# Shaping a helical minibinder against a FeoA-like protein

Target sequence: MLVQTNIKELSMGSVATVVGFDKVYGGYIGKLLAKGLTPGTTFTVLNLTLPGSEIAIMLPEKIVKLSKPEVDALCIEEIKEEEV

Starting binder sequence: MSKKEKEFIKIAKKILKEMAKKQKKEVRRKTKDKKKIKLADALIDFVKESLEFEAKLLFEEYGDTPELFEAFMEELEEKEKKLKKILERIINS

Here is the predicted structure of the unmutated complex.
């Protein structure tokens, strides 16, 4: 059972984990994998105002931008702040 | 671009440059880890660039009104608070 949260609904600073991909947007999965967004990867949402509709996120060693279809292809789960 | 917009953007960029400089100094004071500093600098620069872009959007919304600067400073304060929280996570990771 997948928990489906869209990155754009999360505030700047929220932490999430990649749990899978939406097959409806399957053509973008390769791009997400190339950017380092594999299942189990943890990232921080930046959601900074940028030209166009792109969303920025922070991986452990880099910041990447996601296009709208890449965001739609990505299935994530928010990590609660109580975790150590 | 109008003269009033150019004046506002210039002021906003100066404020954001000072914010970025302060945050980068604070990071270097708290850690000597080069990888953490590199990521923190990238994040600070990204937030600065986003707020510069947002200043232009705010001018489009508010024009040359007293509410323009208030809206910009509110946005800066909110984003800087969140930026500091993320920077602490980088430093402590």
């Amino acid at each position: 059972m997948l928990v489906q949260t869209n990155i754009k609904e999360l505030s700047m600073g929220s932490v999430a984990t990649v749990v899978g991909f939406d097959k409806v947007y399957g053509g973008y999965i390769g791009k997400l994998l190339a950017k380092g967004l594999t299942p189990g990867t943890t990232f921080t949402v930046l959601n900074l105002t940028l030209p166009g509709s792109e969303i920025a996120i922070m991986l452990p060693e880099k910041i990447v931008k996601l296009s709208k279809p890449e965001v739609d292809a990505l299935c994530i789960e928010e990590i609660k702040e109580e975790e150590v | 671009m109008s003269k009033k917009e150019k004046e506002f953007i210039k002021i906003a960029k100066k404020i954001l440059k000072e914010m970025a400089k302060k945050q980068k100094k604070e990071v270097r004071r708290k850690t000597k880890d080069k990888k953490k500093i590199k990521l923190a600098d990238a994040l600070i620069d990204f937030v600065k660039e986003s707020l510069e872009f947002e200043a232009k959007l705010l001018f489009e919304e508010y024009g040359d009104t007293p509410e323009l600067f208030e809206a910009f400073m509110e946005e800066l304060e909110e984003k800087e608070k969140k930026l500091k929280k993320i920077l602490e996570r980088i430093i402590n990771s």

The target was a ferrous iron transporter FeoA-like domain-containing protein from Pleurocapsales, and the binder was a 93-residue minibinder. The site combined target strand residues, including Gly13, Thr44, Met58, Ile63 and Lys65, with target loop residues such as Met12, Leu46 and the stretch from Leu48 to Pro51. Binder helix 2 ran from target Met58 and Lys62 toward Pro51, while helix 3 lay over target Met12 and Gly13.

All structures and binding effects described here were computed, and none was measured. Each round made one or more replacements in the template, meaning the best design up to that point. Replacements always refer to the binder, and target residues are labelled as such.

## Helix 2 along the target's loop and strands

Round 1 tried Phe53Leu, and computed binding stayed about level, so the template was kept. Leucine rested against target Thr49, Leu50 and Pro51, just as phenylalanine had. This suggested that an aliphatic side chain could cover this stretch of loop about as well as an aromatic ring.

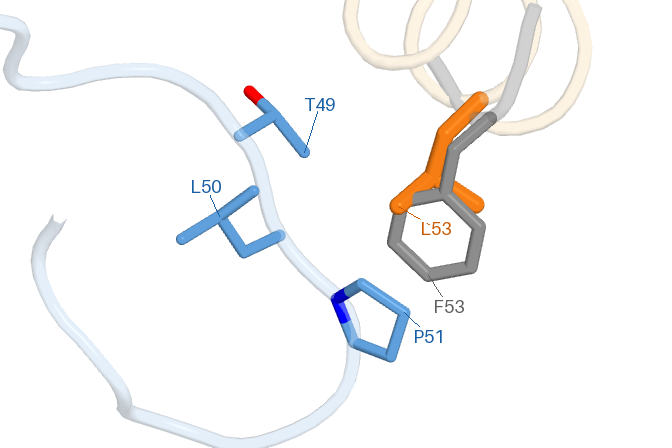
Phe53Leu beside target Thr49, Leu50 and Pro51, with the old side chain in gray, the new one in orange and target residues in blue. The close-ups each come from a single predicted structure, whose polar contacts are dashed; some don't hold up in repeat predictions, and the text doesn't count them.

In round 2, Phe46Tyr/Ser50Gln was predicted to weaken binding and was dropped. Binder Phe46 had touched target Leu48, Leu50, Ala56, Ile63 and Lys65. Tyrosine kept only Ala56 of these and turned toward target Leu46 and Asn47, hydrogen bonding to the latter. Glutamine also bonded to target Asn47, giving up serine's contact with target Leu48 and its hydrogen bond to the backbone of target Thr49. Binder Phe53 and Glu54 lost loop contacts too. The new polar bonds apparently did not repay these losses, though neither replacement could be blamed alone.

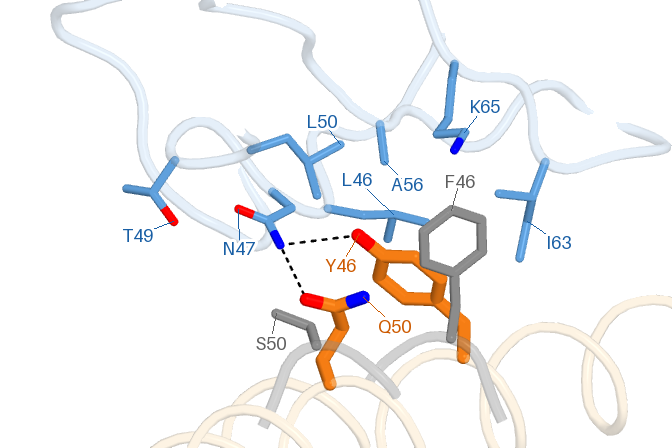
Phe46Tyr/Ser50Gln with target Leu46, Asn47, Thr49, Leu50, Ala56, Ile63 and Lys65.

Leu43Phe, in round 3, was inferior by the score and was not kept. Leucine had lain against target Leu46 and Ile63, whereas phenylalanine met target Leu46 and Met12. Both side chains are hydrophobic, so the likely problem was shape, with the broad ring unable to settle beside target Ile63.

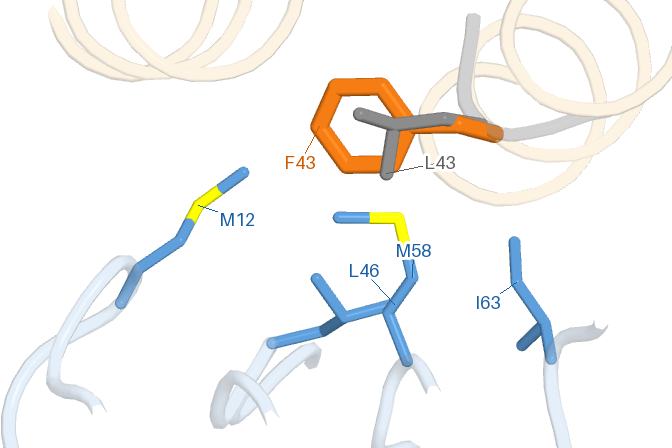
Leu43Phe among target Met12, Leu46, Met58 and Ile63.

Round 4 introduced Glu7Lys/Phe46Met, which was predicted to bind more tightly and became the template. Binder position 7, in helix 1, had no lasting contact with the target before or after. Methionine retained the ring's contacts with target Leu48, Ile63 and Lys65 but not those with Leu50 and Ala56. A flexible chain may have fitted this surface more easily than a rigid ring, although the effects of the two replacements were not separated.

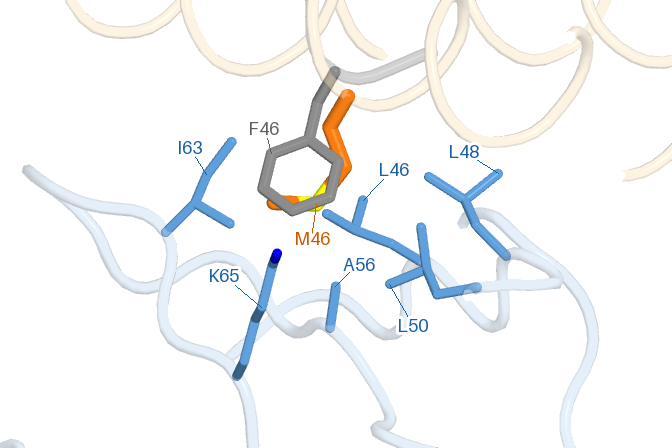
Phe46Met with target Leu46, Leu48, Leu50, Ala56, Ile63 and Lys65.

With Ser50Trp in round 5, computed binding went down sharply, and the template stood. Tryptophan preserved serine's contact with target Leu48 and the hydrogen bond to the target Thr49 backbone, and it also pressed against that threonine. Its neighbors lost ground, however: binder Val47 left target Leu48, and binder Phe53 left target Thr49 and Leu50. The bulky indole probably wedged helix and loop apart.

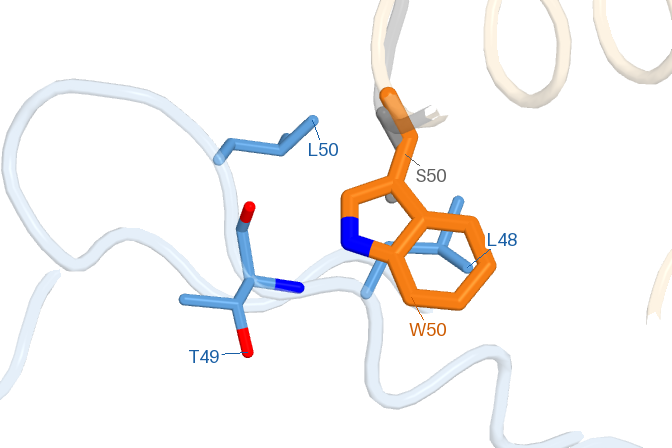
Ser50Trp next to target Leu48, Thr49 and Leu50.

## Helices 2 and 3 across the site

Round 6 tested Leu39Val/Arg89Gln, which was predicted to destabilize the complex greatly and was discarded. Binder Leu39 had reached target Met58, Glu61 and Lys62, and the shorter valine no longer met Lys62. Binder Arg89 had hydrogen bonded to the backbone of target Gly13, while glutamine found no regular partner. New contacts, from binder Ala42 to target Ile63 and from binder Met46 to target Leu50, evidently did not compensate. Lost reach at either position, or at both, could have been responsible.

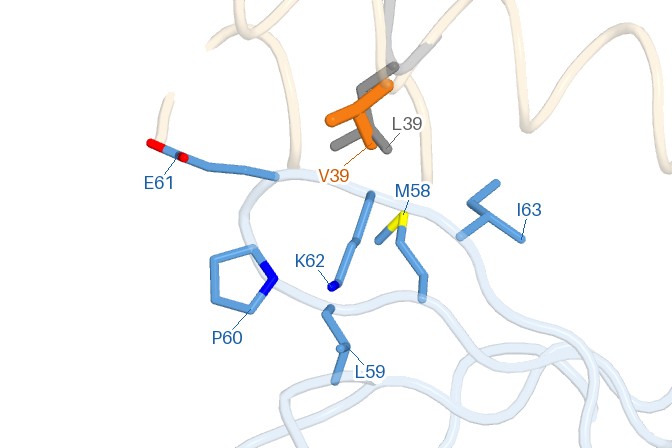
Leu39Val beside the target segment from Met58 to Ile63.

Met46Asp/Lys82Gly, in round 7, made little difference to computed binding and was not adopted. Aspartate exchanged methionine's packing against target Leu48, Ile63 and Lys65 for a salt bridge to that lysine. Glycine only grazed target Met12, where binder Lys82 had rested. The charge pair may have offset the lost packing, which would mean that position 46 could engage the target in more than one way.

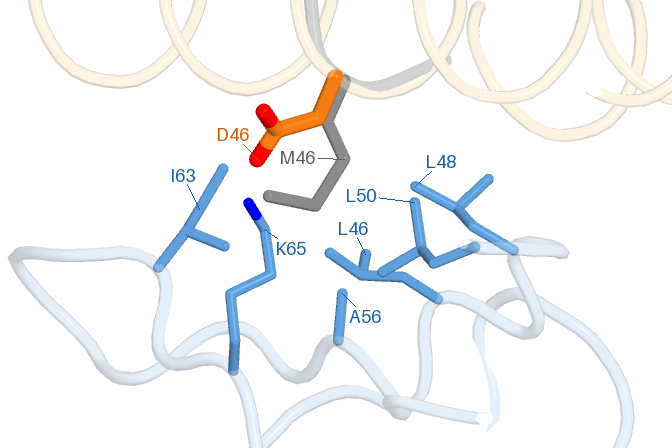
Met46Asp with target Leu46, Leu48, Leu50, Ala56, Ile63 and Lys65.

The round 8 design, Phe53Pro, was predicted to bind more weakly and was set aside. Proline held none of phenylalanine's contacts with target Thr49, Leu50 and Pro51. Target Thr49 also lost its backbone hydrogen bond with binder Ser50 and its packing with binder Glu54. Proline lacks the amide hydrogen that a helix uses for its own bonding, so it may have distorted helix 2 as well as uncovering the loop.

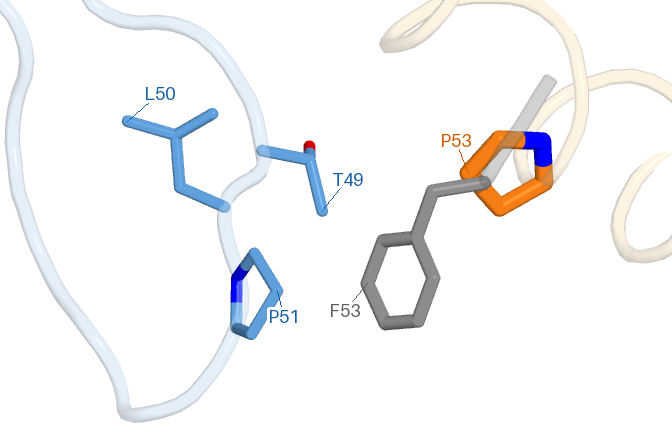
Phe53Pro with target Thr49, Leu50 and Pro51.

Round 9 made the replacement Met46Leu, which was predicted to strengthen binding and was carried forward alongside Glu7Lys. Methionine had touched target Leu48, Ile63 and Lys65, whereas leucine sat against target Leu48 and Leu50. Its branched, less flexible side chain plausibly nested between the loop leucines at a smaller cost in conformational freedom. Fit seemed to matter more here than how widely a side chain reached.

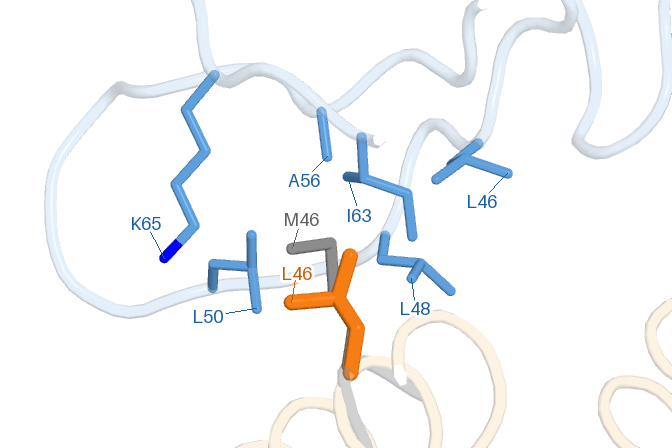
Met46Leu with target Leu46, Leu48, Leu50, Ala56, Ile63 and Lys65.

## In and around the contact face of helix 2

In round 10, Lys56Ile/Leu76Tyr was about equal to the template by the score and did not displace it. Neither binder position engaged the target consistently, with either the old or the new side chain. The added hydrophobic surface presumably had nothing on the target to bury itself against.

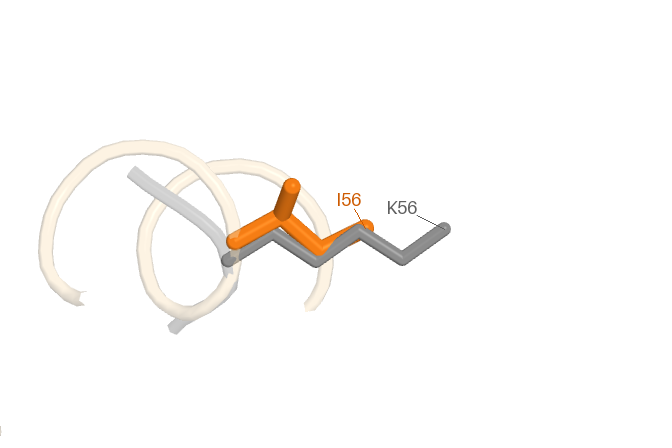
Lys56Ile, with no target residue near enough to be drawn.

Phe53Tyr left predicted binding essentially unchanged in round 11, and phenylalanine stayed. Tyrosine covered the same target residues, Thr49, Leu50 and Pro51, and its hydroxyl gained no hydrogen bond to them. Taken with the leucine and proline variants, this pointed to a need for a sizeable, helix-compatible side chain with a nonpolar face.

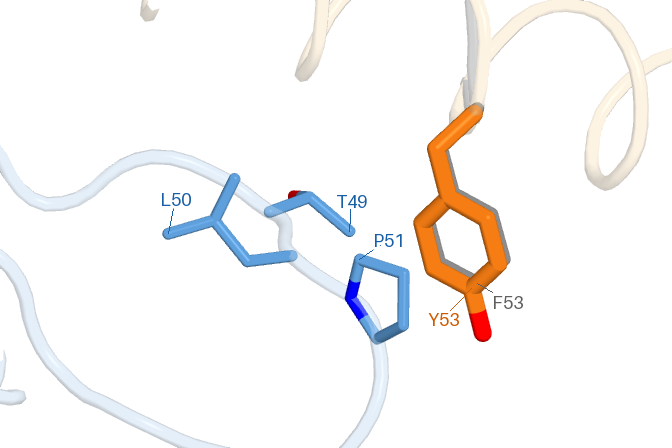
Phe53Tyr against target Thr49, Leu50 and Pro51.

Round 12 tried Phe53Tyr/Glu61Lys, with no appreciable change in computed binding and no change of template. Tyrosine again reproduced the loop contacts of phenylalanine. Binder position 61 had no stable target partner with either charge, which probably explained why the reversal was tolerated.

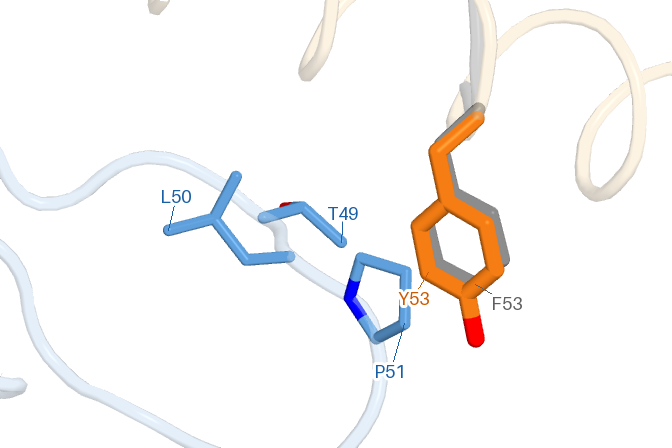
Phe53Tyr in round 12, shown with target Thr49, Leu50 and Pro51.

After Glu54Asn in round 13, predicted binding was much the same, and the template was retained. Glutamate had both hydrogen bonded to target Thr49 and leaned against it, while the shorter asparagine did neither. The contacts alone did not explain the tolerance. One possibility was that water competed well for this hydrogen bond, leaving it little net value.

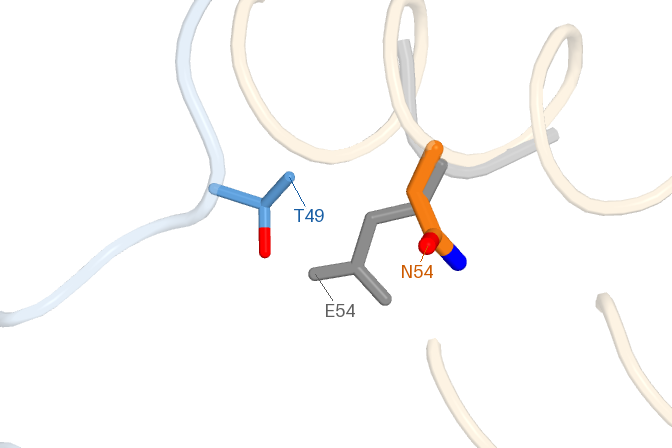
Glu54Asn near target Thr49.

Ala42Asp, in round 14, was roughly neutral by the score and was not taken up. Alanine and aspartate each only brushed target Ile63. A buried carboxylate is usually costly, so this one likely remained in water at the rim of the interface.

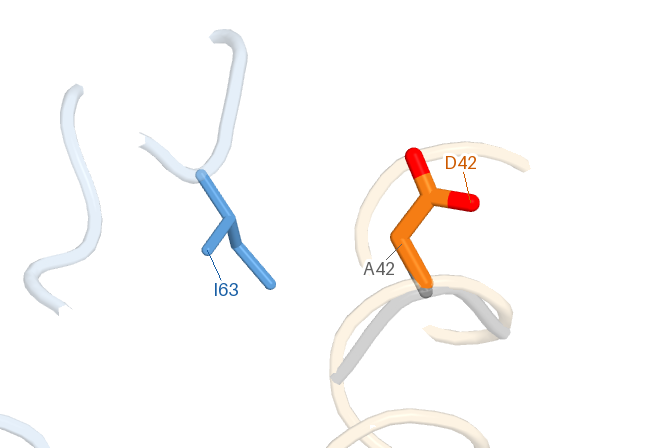
Ala42Asp near target Ile63.

Round 15 brought Ser50Asp/Arg89Lys, and computed binding went down steeply, so the pair was rejected. Aspartate kept serine's contact with target Leu48 and the bond to the target Thr49 backbone, and added packing against that threonine, but binder Phe53 lost target Leu50. Lysine merely skimmed target Gly13 and Val15, without arginine's hydrogen bond to the Gly13 backbone. A positive charge alone thus did not preserve that bond, although either replacement could have caused the decline.

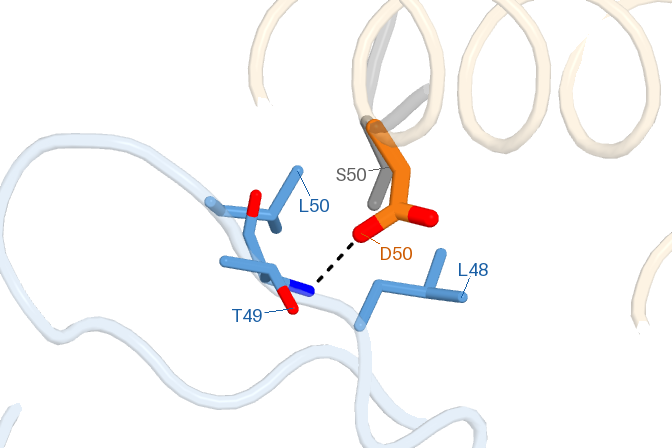
Ser50Asp next to target Leu48, Thr49 and Leu50.

## From helices 1 and 2 to the helix 3 patch

In round 16, Lys34Pro had little effect on predicted binding and was not retained. Neither side chain had a lasting target contact. Unlike position 53, binder position 34 lay near the start of helix 2, where proline is generally easier to accommodate.

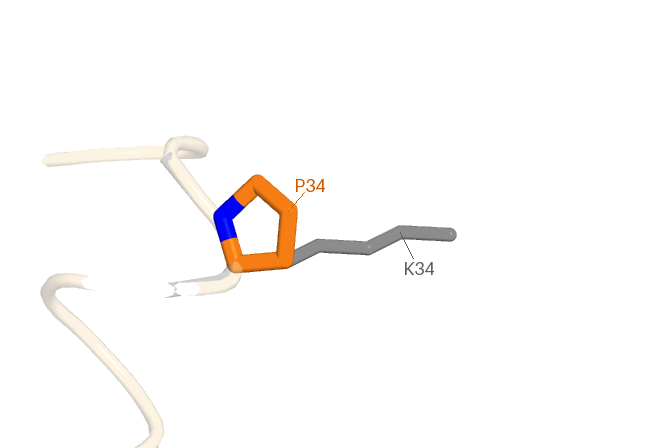
Lys34Pro, with no target residue within drawing range.

Computed binding held about steady with Lys6Arg in round 17, leaving the template in place. One basic side chain replaced another in helix 1, and neither engaged the target persistently.

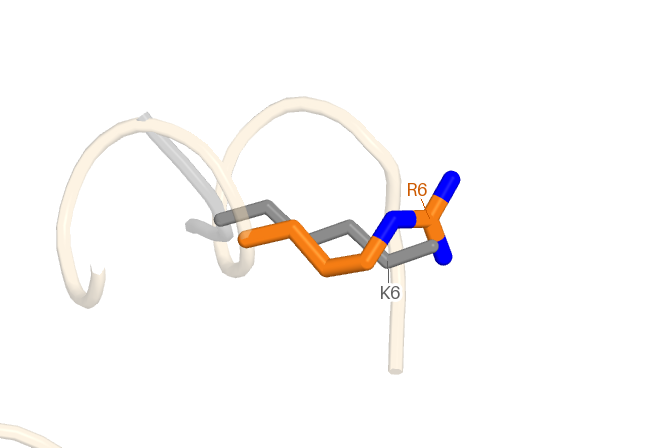
Lys6Arg, with no target residue close enough to appear.

Lys22Arg/Ile44Val, in round 18, was comparable to the template by the score and was not carried forward. Both replacements were conservative, and neither position held a target contact before or after. Although binder Ile44 directly followed Leu43, each step along a helix turns a side chain by about 100 degrees, which probably directed it away from the site.

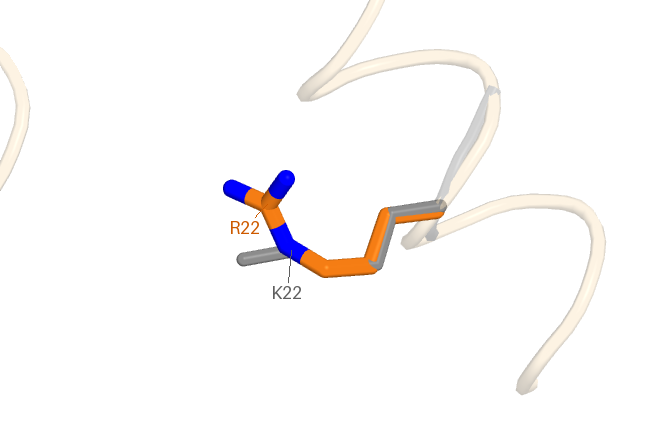
Lys22Arg, with no target residue near enough to show.

Round 19 tested Ile86Tyr, which was predicted to weaken binding greatly and was dropped. Isoleucine had nestled among target Met12, Gly13, Thr44 and Met58. Tyrosine kept the first two and hydrogen bonded to the backbone of target Met12, but left Thr44 and Met58. Binder Ser50 also lost target Leu48, binder Lys79 lost target Met12, and binder Arg89 lost its bond to target Gly13. Binder Leu46 gained target Ala56, and binder Glu49 formed a salt bridge with target Lys65. Such scattered changes suggested that the long ring did not fit and shifted the whole binder.

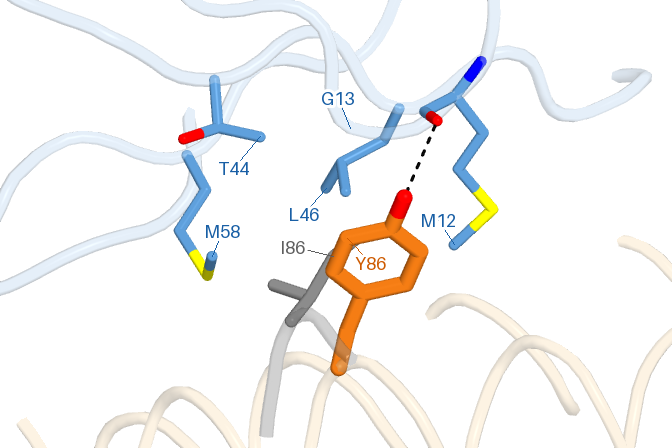
Ile86Tyr among target Met12, Gly13, Thr44, Leu46 and Met58.

## The whole interface

The best design overall was the template from round 9, which differed from the start by Glu7Lys/Phe46Leu. It was far superior to the starting binder by the score, and its interface was predicted with confidence.

Final binder sequence: MSKKEKKFIKIAKKILKEMAKKQKKEVRRKTKDKKKIKLADALIDLVKESLEFEAKLLFEEYGDTPELFEAFMEELEEKEKKLKKILERIINS

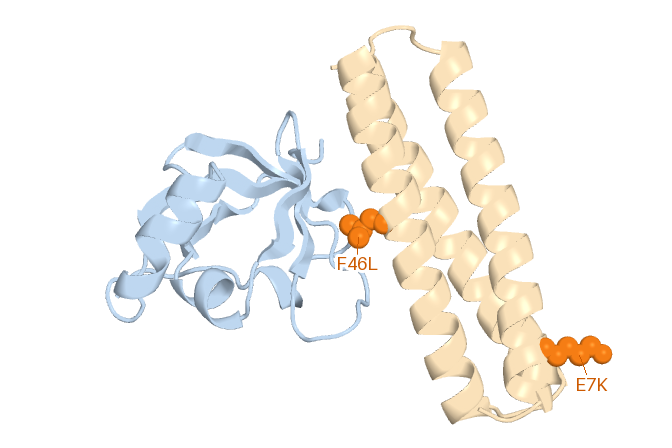
The final complex, with the target in pale blue, the binder in pale orange and the side chains that differ from the start as orange spheres.

On helix 2, the predictions favored medium-sized hydrophobic side chains. Leucine did best at binder position 46, against target Leu48 and Leu50, although a design with aspartate there, paired with target Lys65, matched the methionine template. Leucine was preferred to phenylalanine at binder position 43, beside target Leu46 and Ile63. Binder position 53 accepted phenylalanine, leucine or tyrosine over the target loop, but not proline. At binder position 50 the predictions favored a small serine bonded to the target Thr49 backbone. Every design with a larger residue there fared worse, though only tryptophan was tested alone.

On helix 3, they favored the compact, nonpolar Ile86 over tyrosine in the patch formed by target Met12, Gly13, Thr44 and Met58. They also supported keeping binder Arg89 for its bond to target Gly13, and Leu39 of helix 2 for its reach to target Lys62, though both were changed only in pairs. Binder positions 42 and 54 tolerated the replacements tried, as did those without target contacts. Above all, the predictions argued against adding bulk at binder positions 43, 50 and 86, and against giving up well-fitted packing for a new hydrogen bond.